# Two Helices on a Metal-Sensing Repressor: Reading a Binder Interface Change by Change

Target, a metal-sensitive transcriptional repressor from Thermaceae (possibly one domain of it): MNTTDLGPEVVESILKRLRRIEGQVRGLQKMVQEGRPCDEVLTQMTATKKAMESAANVILKEFLVLCAAEVAEGNAAKPDEIATVLKKFV

Starting binder, an 89-residue minibinder: NKLELFLKILQKFIDKLDARINAYDNNPGAVIPDDDDDDDDAIEAIAAAAEAGDDDVDDYIDKIDNPDKLLIALLLVIKELIKKYEAAQ

## The site

The target offers a mostly helical surface. Its greasy stretch includes Leu60, Leu64, Ala68, Val71 and Ile82, with Leu86, Phe89 and Val90 further along. Charged residues, among them Arg17, Lys61, Asp80 and Lys87, are scattered around it.

The binder meets this surface with two helices. Helix 1 lays Phe6, Leu10, Phe13, Ile14, Leu17 and Ile21 along the greasy stretch, while Asp18 and Asp25 form salt bridges with the target's Lys61 and Arg17. Helix 4 brings Leu71, Leu74 and Leu75 to the target's Leu86, and Ile78, Leu81, Ile82 and Tyr85 to the area around Pro79.

The structures and the outcomes below are all computed; nobody has yet tested any of these binders in the lab. Each trial is compared with the parent, meaning the best design so far.

## Along both helices

Trial 1. True or false: a variant with leucine in place of Ile14, valine in place of Leu75 and threonine in place of Ile82 would outperform the parent.

Prediction: false, it would underperform, so the parent stays. Leu14 keeps its contacts with the target's Lys61, Leu64 and Val65, Val75 keeps Leu86 and adds Val90, and Thr82 still meets Pro79 and Asp80. Elsewhere, Leu7 loses Ala72 and Tyr85 loses Pro79. With three substitutions together, the blame can't be assigned.

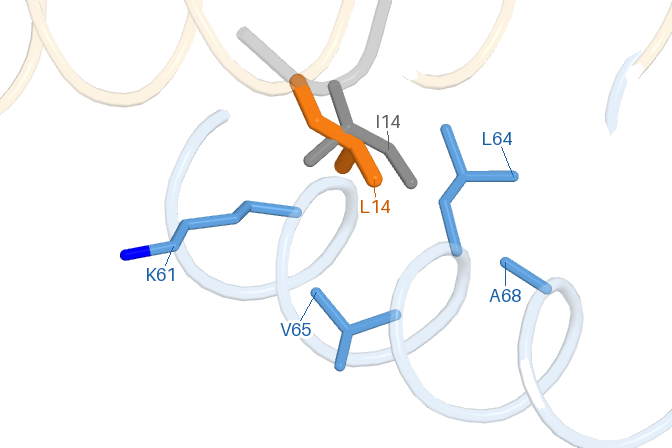
Leucine in place of Ile14, with the old side chain gray, the new one orange and the target's Lys61, Leu64, Val65 and Ala68 blue. These views use one predicted model apiece and draw its polar contacts as dashes; the text goes by what most predictions agree on, which may be fewer bonds.

Trial 2. Are glutamate in place of Asp18 and glycine in place of Arg20, taken together, an upgrade or a downgrade?

Prediction: neither; it's a sideways move, and the parent stays. Asp18 packs against the target's Lys61 and pairs with its charge, whereas Glu18 only grazes it. Arg20 had a marginal contact with Asn57, and Gly20 has none. Perhaps this salt bridge contributes little, though a second substitution came with its loss.

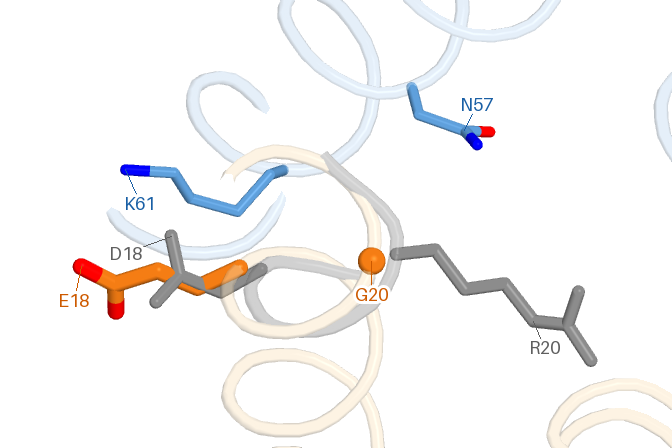
Glutamate in place of Asp18 and glycine in place of Arg20, near the target's Asn57 and Lys61.

## Position 10, opposite Leu64 and Ala68

Trial 3. Could isoleucine in place of Leu10 cost the binder some of its grip?

Prediction: no, the grip tightens, and this variant becomes the parent. Ile10 touches the same target residues as before, Leu64 and Ala68. Around it, Leu75 gains Ala83, while Leu7 loses Val71 and Ile78 loses Ala83. That mixed tally doesn't explain the gain.

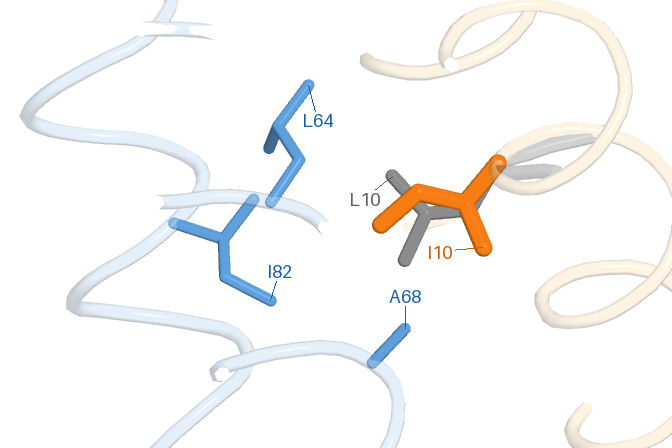
Isoleucine in place of Leu10, with the target's Leu64, Ala68 and Ile82.

Trial 4. Does a variant with tyrosine in place of Ile10, serine in place of Arg20 and valine in place of Ile78 bind more tightly than the parent?

Prediction: yes, it binds more tightly, and it's the new parent. Tyr10 keeps Leu64 and Ala68, reaches Ile82, and its side chain hydrogen-bonds to the backbone of Leu64. Ser20 still only grazes Asn57. Val78 keeps Pro79, trading Ile82 for Ala83. Tyrosine's mix of aromatic ring and polar hydroxyl may suit this spot, but the trial doesn't isolate it.

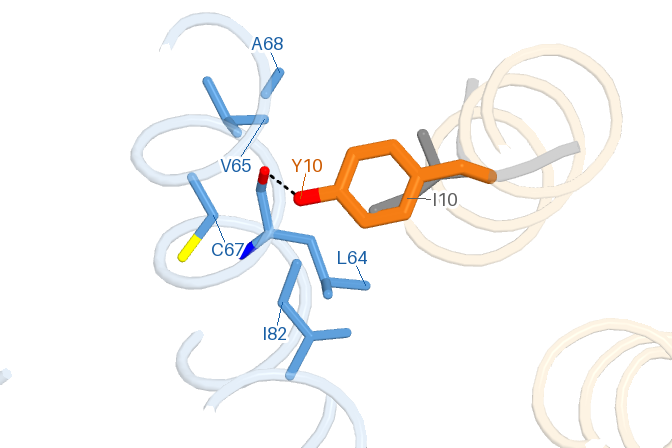
Tyrosine in place of Ile10, with the target's Leu64, Val65, Cys67, Ala68 and Ile82.

## The Pro79 end and the middle of helix 1

Trial 5. True or false: isoleucine in place of Leu74 with phenylalanine in place of Tyr85 would outperform the parent.

Prediction: false, it would fall far behind, and the parent is kept. In the parent, Leu74 packs against the target's Leu86, and Tyr85 against Ala76 and Pro79. The variant's placement on the target is too uncertain to read new contacts from, so neither substitution can be singled out.

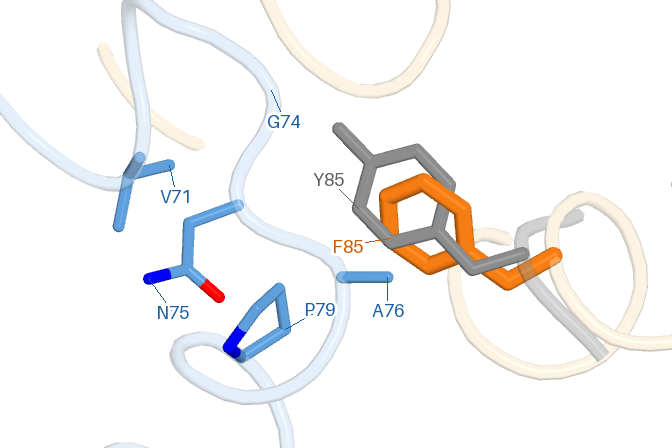
Phenylalanine in place of Tyr85, laid onto the parent's pose beside the target's Val71, Gly74, Asn75, Ala76 and Pro79.

Trial 6. Is alanine in place of Leu17 an upgrade or a downgrade?

Prediction: a downgrade, and a large one; the parent stays. Leu17 sits mid-helix against the target's Asn57, Leu60 and Lys61. With Ala17, the model no longer settles on a reliable placement. The likely reason is size: alanine is too small to fill the space leucine occupied.

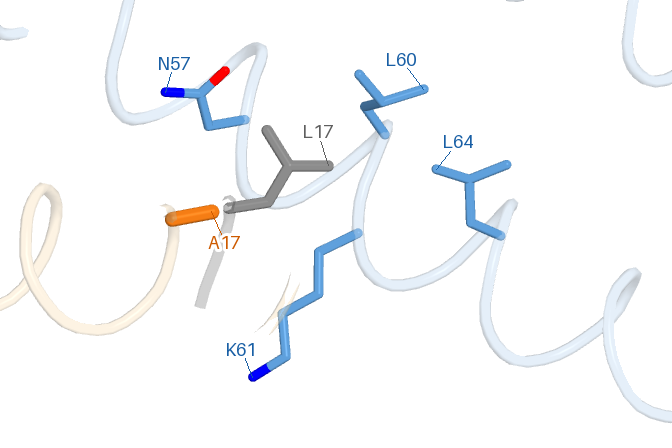
Alanine in place of Leu17, with the target's Asn57, Leu60, Lys61 and Leu64.

## Helix 2 and the loop near Lys50

Trial 7. Could lysine in place of Ala49 cost the binder some of its grip?

Prediction: yes, the grip loosens greatly, so the parent is unchanged. Position 49, on helix 2, has no steady contact with the target before or after. The one recorded shift is that the binder's Glu86 no longer sits near the target's Asp80, a like-charged neighbor. Nothing at the interface accounts for the drop.

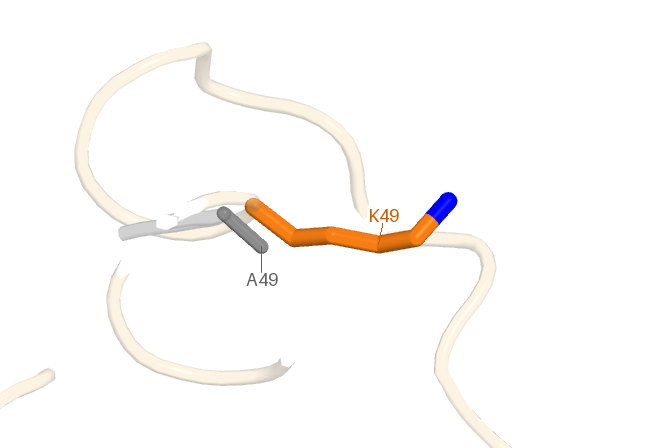
Lysine in place of Ala49, with no target residue close enough to be drawn.

Trial 8. Does alanine in place of Gly29 make the binder hold more tightly than the parent?

Prediction: no, binding is essentially unchanged, and the parent stays. This loop residue has only a glancing contact with the target's Lys50, and the added methyl group leaves that as it was.

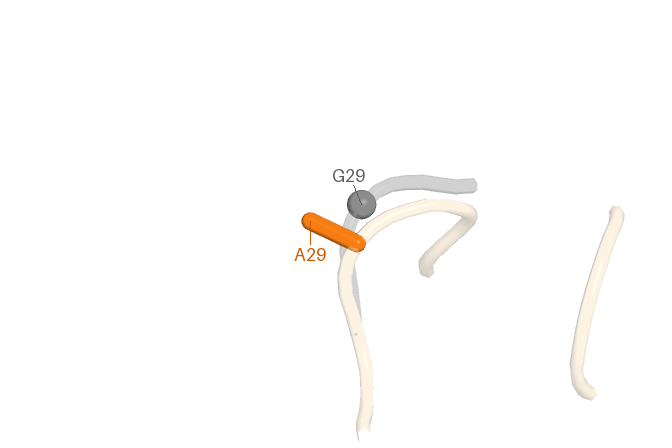
Alanine in place of Gly29, with no target residue close enough to be drawn.

## Position 10 and the Val90 edge

Trial 9. True or false: serine in place of Asn1, leucine in place of Tyr10 and phenylalanine in place of Tyr85 would together outperform the parent.

Prediction: false, the variant would do far worse, and the parent holds. Leu10 keeps Leu64 and Ala68 but gives up Ile82 and the hydrogen bond to Leu64's backbone. Phe85 retains Ala76 and Pro79, and residue 1 touches nothing steadily in either version. Leucine can't make the lost hydrogen bond, which may matter, but the substitutions aren't separated.

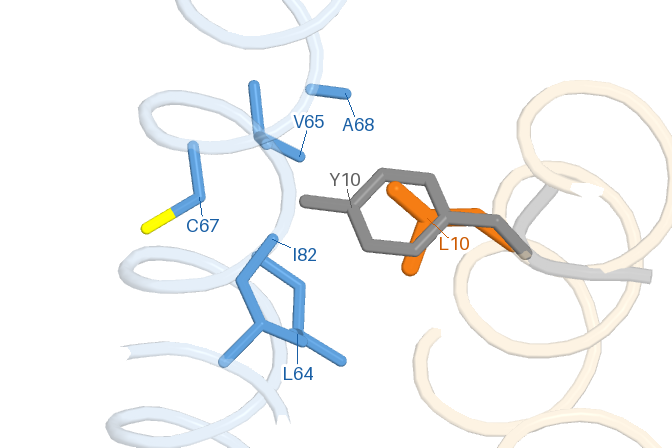
Leucine in place of Tyr10, with the target's Leu64, Val65, Cys67, Ala68 and Ile82.

Trial 10. Are lysine in place of Asp68 and glutamate in place of Lys79 an upgrade or a downgrade?

Prediction: neither; the pair ties with the parent, which stays. Both positions lacked steady contacts. Now Lys68 packs against the target's Val90, and Glu79 forms a salt bridge with its Lys87. Leu3, Ile14 and Ile72 also gain contacts, but Phe13 loses Leu60 and Leu64, and Leu17 loses Leu60. The gains at the edge may be offset by those greasy losses.

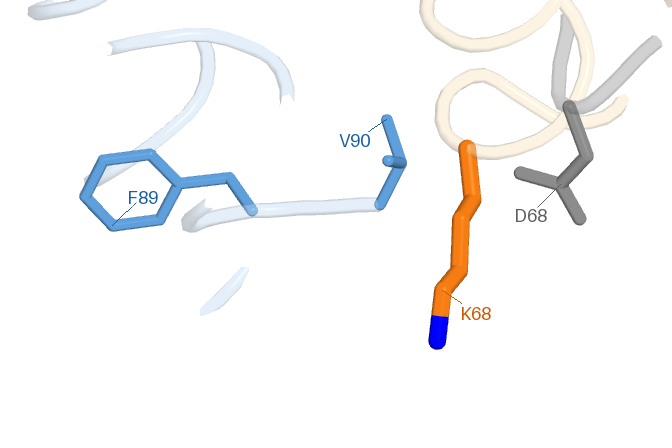
Lysine in place of Asp68, with the target's Phe89 and Val90.

## The Arg17 end and the leucines of helix 4

Trial 11. Could glutamate in place of Ile21, arginine in place of Tyr24 and proline in place of Asp25 cost the binder some of its grip?

Prediction: yes, a great deal of it, so the parent remains. Ile21 packs against the target's Asn57, Val58 and Lys61, Tyr24 against Lys50, Ala51 and Ser54, and Asp25 pairs with Arg17. The variant has no dependable placement. Swapping two packed side chains for charged ones and removing a salt bridge plausibly hurts, though the shares are unknown.

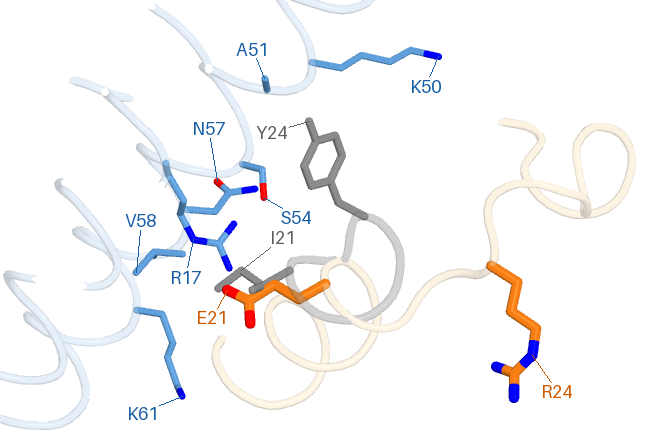
Glutamate in place of Ile21 and arginine in place of Tyr24, laid onto the parent's pose near the target's Arg17, Lys50, Ala51, Ser54, Asn57, Val58 and Lys61.

Trial 12. Does a variant with glutamine in place of Leu17, glutamate in place of Leu71 and arginine in place of Leu74 bind more tightly than the parent?

Prediction: no; binding is far weaker, and the parent stays. The binder is modeled in a different pose. There, Gln17 hydrogen-bonds to the target's Asn57, and Arg74 packs on Asn57 and hydrogen-bonds to Phe89's backbone, while Glu71 lies near Glu53, a like charge. The new polar contacts probably don't repay the loss of three greasy side chains.

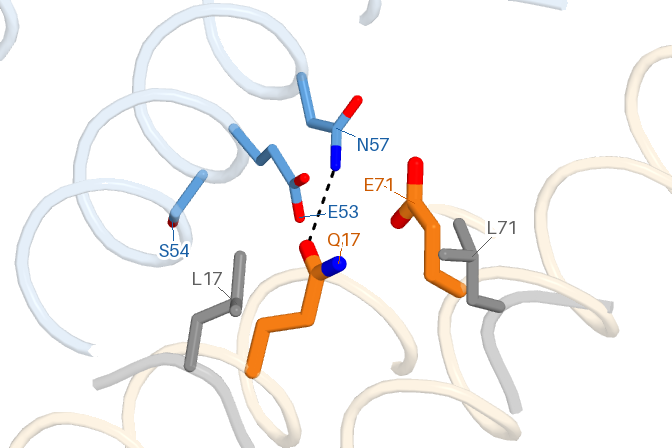
Glutamine in place of Leu17 and glutamate in place of Leu71, with the parent binder laid onto the new pose near the target's Glu53, Ser54 and Asn57.

## Helix 4, from Pro79 to Leu86

Trial 13. True or false: leucine in place of Ile82 would outperform the parent.

Prediction: false, it would underperform by a wide margin, and the parent stays. Leu82 meets the same target residues as Ile82 did, Pro79 and Asp80. The two side chains are equally greasy and differ only in shape, and the contacts don't explain so large a drop.

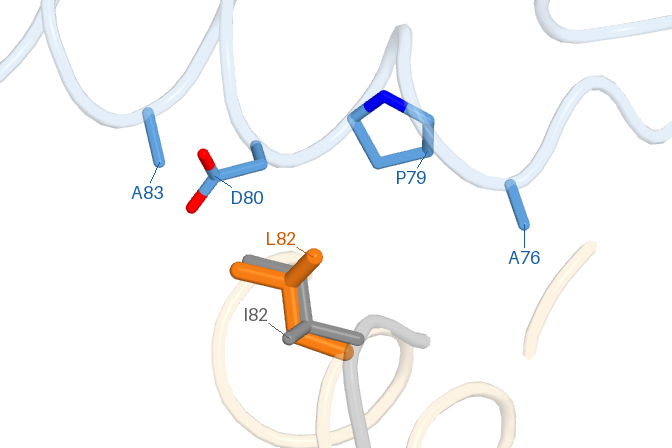
Leucine in place of Ile82, with the target's Ala76, Pro79, Asp80 and Ala83.

Trial 14. Are valine in place of Leu5 and glutamate in place of Lys79 an upgrade or a downgrade?

Prediction: an upgrade, and this variant becomes the parent. Residue 5 has no steady contact with the target in either version. Glu79 forms a salt bridge with the target's Lys87, where the old lysine carried the same charge as its neighbor. That switch to opposite charges is a reasonable explanation, though Val5 may contribute too.

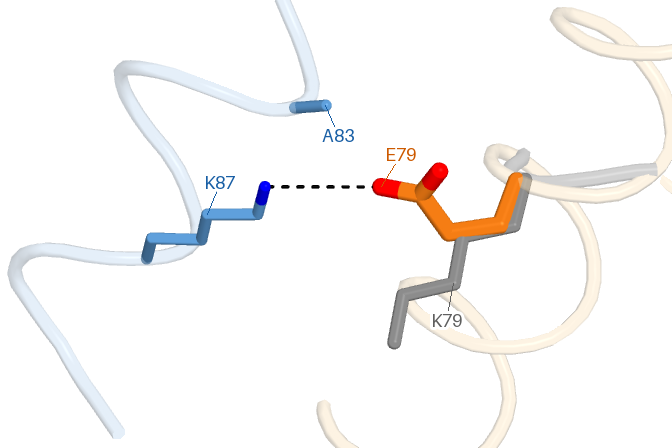
Glutamate in place of Lys79, with the target's Ala83 and Lys87.

Trial 15. Could lysine in place of Ala49, lysine in place of Asp68 and isoleucine in place of Leu74 cost the binder some of its grip?

Prediction: yes, the grip loosens, and the parent stays. Lys68 gains Val90, Ile74 still packs against Leu86, and Lys49 touches nothing. Leu7, Ile14 and Ile72 pick up contacts, but Phe6 loses Ile82 and Phe13 loses Leu60 and Leu64. Weaker aromatic packing may be part of the cost; which substitution causes it is unclear.

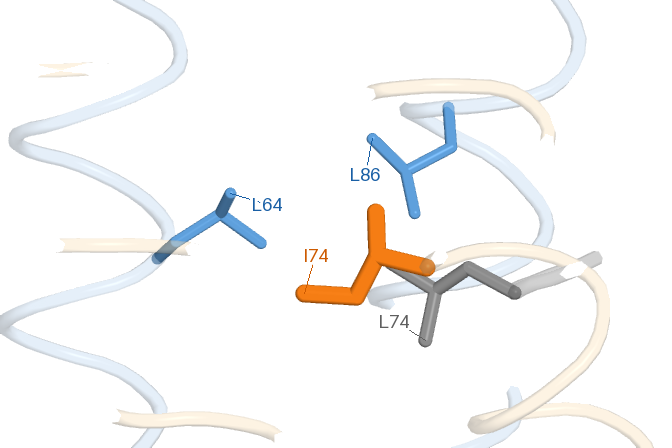
Isoleucine in place of Leu74, with the target's Leu64 and Leu86.

## Position 10 and its partners

Trial 16. Does a variant with isoleucine in place of Tyr10 and phenylalanine in place of Tyr85 bind more tightly than the parent?

Prediction: no; binding is far weaker, and the parent holds. Ile10 keeps Leu64 and Ala68 but loses Ile82 and the hydrogen bond to Leu64's backbone. Phe85 keeps Ala76 and Pro79 but loses Gly74. Both substitutions remove a tyrosine hydroxyl, a plausible shared cause.

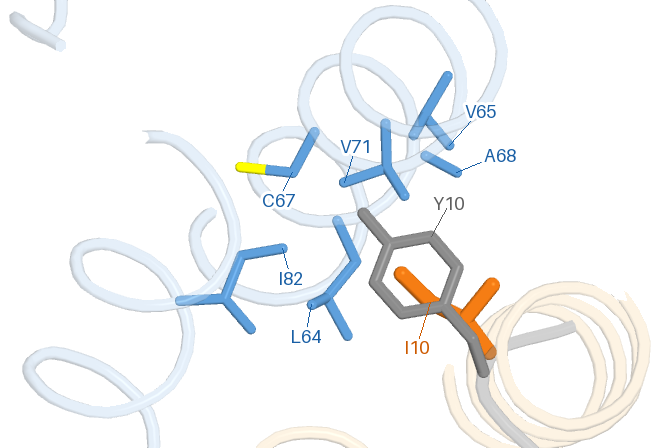
Isoleucine in place of Tyr10, with the target's Leu64, Val65, Cys67, Ala68, Val71 and Ile82.

Trial 17. True or false: glutamine in place of Lys16, with alanine in place of both Glu44 and Glu51, would outperform the parent.

Prediction: false, it would do far worse, so the parent is kept. None of the three positions steadily touches the target, before or after. Three charges disappear from the binder, but the contacts offer no explanation for the fall.

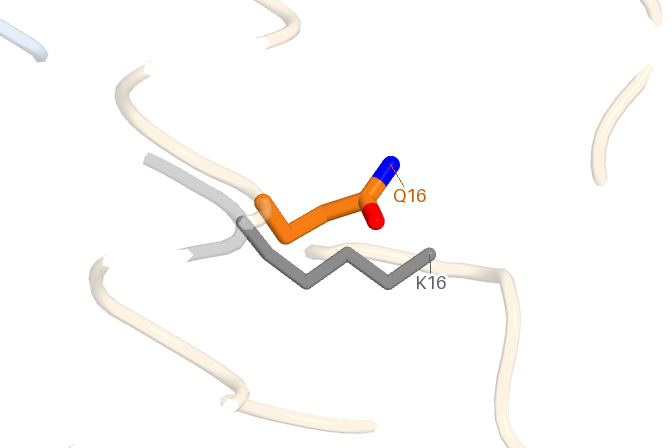
Glutamine in place of Lys16, with no target residue close enough to be drawn.

Trial 18. Are leucine in place of Tyr10 and phenylalanine in place of Tyr85 an upgrade or a downgrade?

Prediction: a steep downgrade, and the parent stays. Leu10 again lacks Ile82 and the hydrogen bond, and Phe85 keeps only Pro79. Leu7 and Ile14 gain contacts, while Phe6 loses Ile82 and Phe13 loses Leu60 and Leu64. Losing two hydroxyls may again be involved, without showing which counts more.

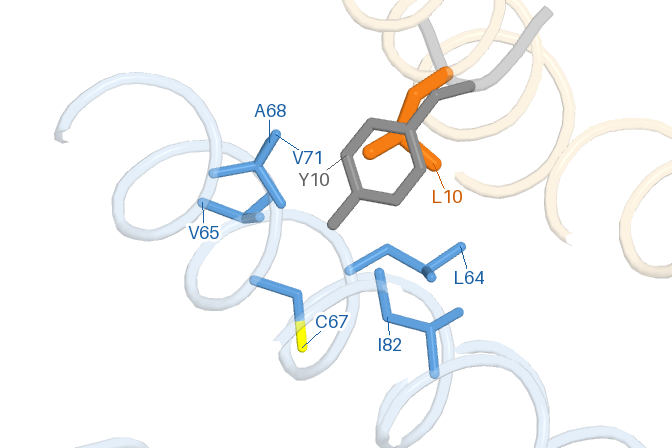
Leucine in place of Tyr10, with the target's Leu64, Val65, Cys67, Ala68, Val71 and Ile82.

Trial 19. Could tyrosine in place of Phe6 and leucine in place of Tyr10 cost the binder some of its grip?

Prediction: yes, the grip loosens severely, and the parent stays. Tyr6 keeps Val71 but loses Ile82, and Leu10 loses Ile82 and its hydrogen bond. Leu7 also loses Ala72. New contacts from Ile14, Gly29 and Leu75 don't make up for this. Position 6 may favor a purely greasy ring, but Leu10 came with it.

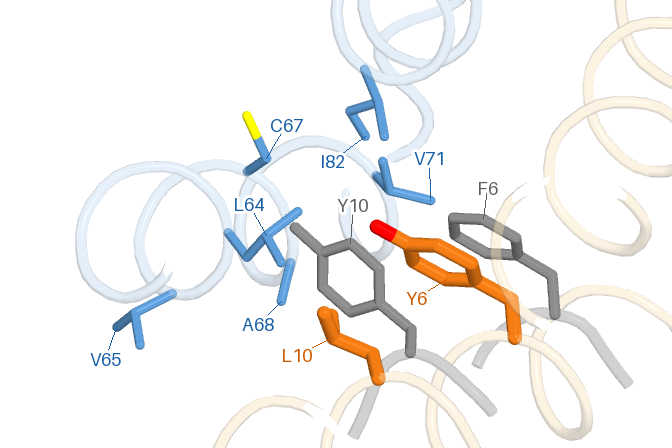
Leucine in place of Tyr10 and tyrosine in place of Phe6, with the target's Leu64, Val65, Cys67, Ala68, Val71 and Ile82.

## What this target wants from a binder

The best design is the one from trial 14, predicted to be far better than the start. It carries Val5, Tyr10, Ser20, Val78 and Glu79.

Final binder: NKLEVFLKIYQKFIDKLDASINAYDNNPGAVIPDDDDDDDDAIEAIAAAAEAGDDDVDDYIDKIDNPDKLLIALLLVVEELIKKYEAAQ

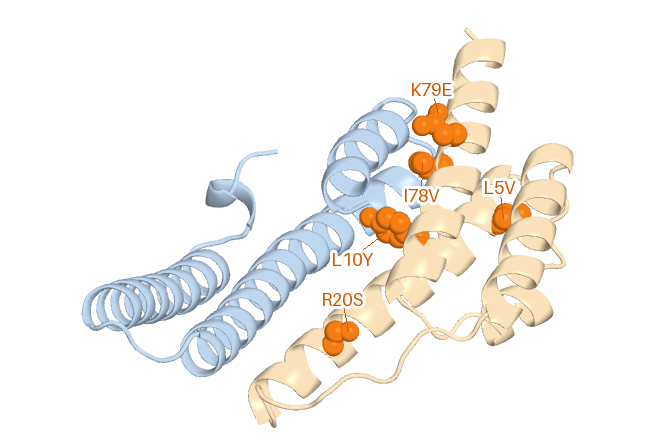
The whole final complex, with the target pale blue, the binder pale orange and the side chains that differ from the start shown as orange spheres.

The predictions favor a greasy helix 1 with one well-placed polar group. Leu17 has the clearest support: alanine alone is predicted to be very costly there, and glutamine fares no better in company. Phe6, Phe13 and Ile21 also look worth keeping greasy, on less direct evidence. At position 10, isoleucine improves on leucine by itself, and tyrosine arrives with a further gain. Every later return to leucine or isoleucine does far worse, though always alongside other substitutions.

On helix 4, Leu71 and Leu74 suit the greasy patch around Leu86. Ile82 is best left alone, since even leucine is predicted to hurt badly. Tyr85 seems to deserve its hydroxyl, but phenylalanine was never tried there by itself. Glutamate at position 79 suits Lys87; it accompanies one gain and one tie.

What to avoid is charge on the packed face, and lysine at position 49. Contact with the target isn't the whole story, either: changes at positions that never touch it can carry a large predicted cost.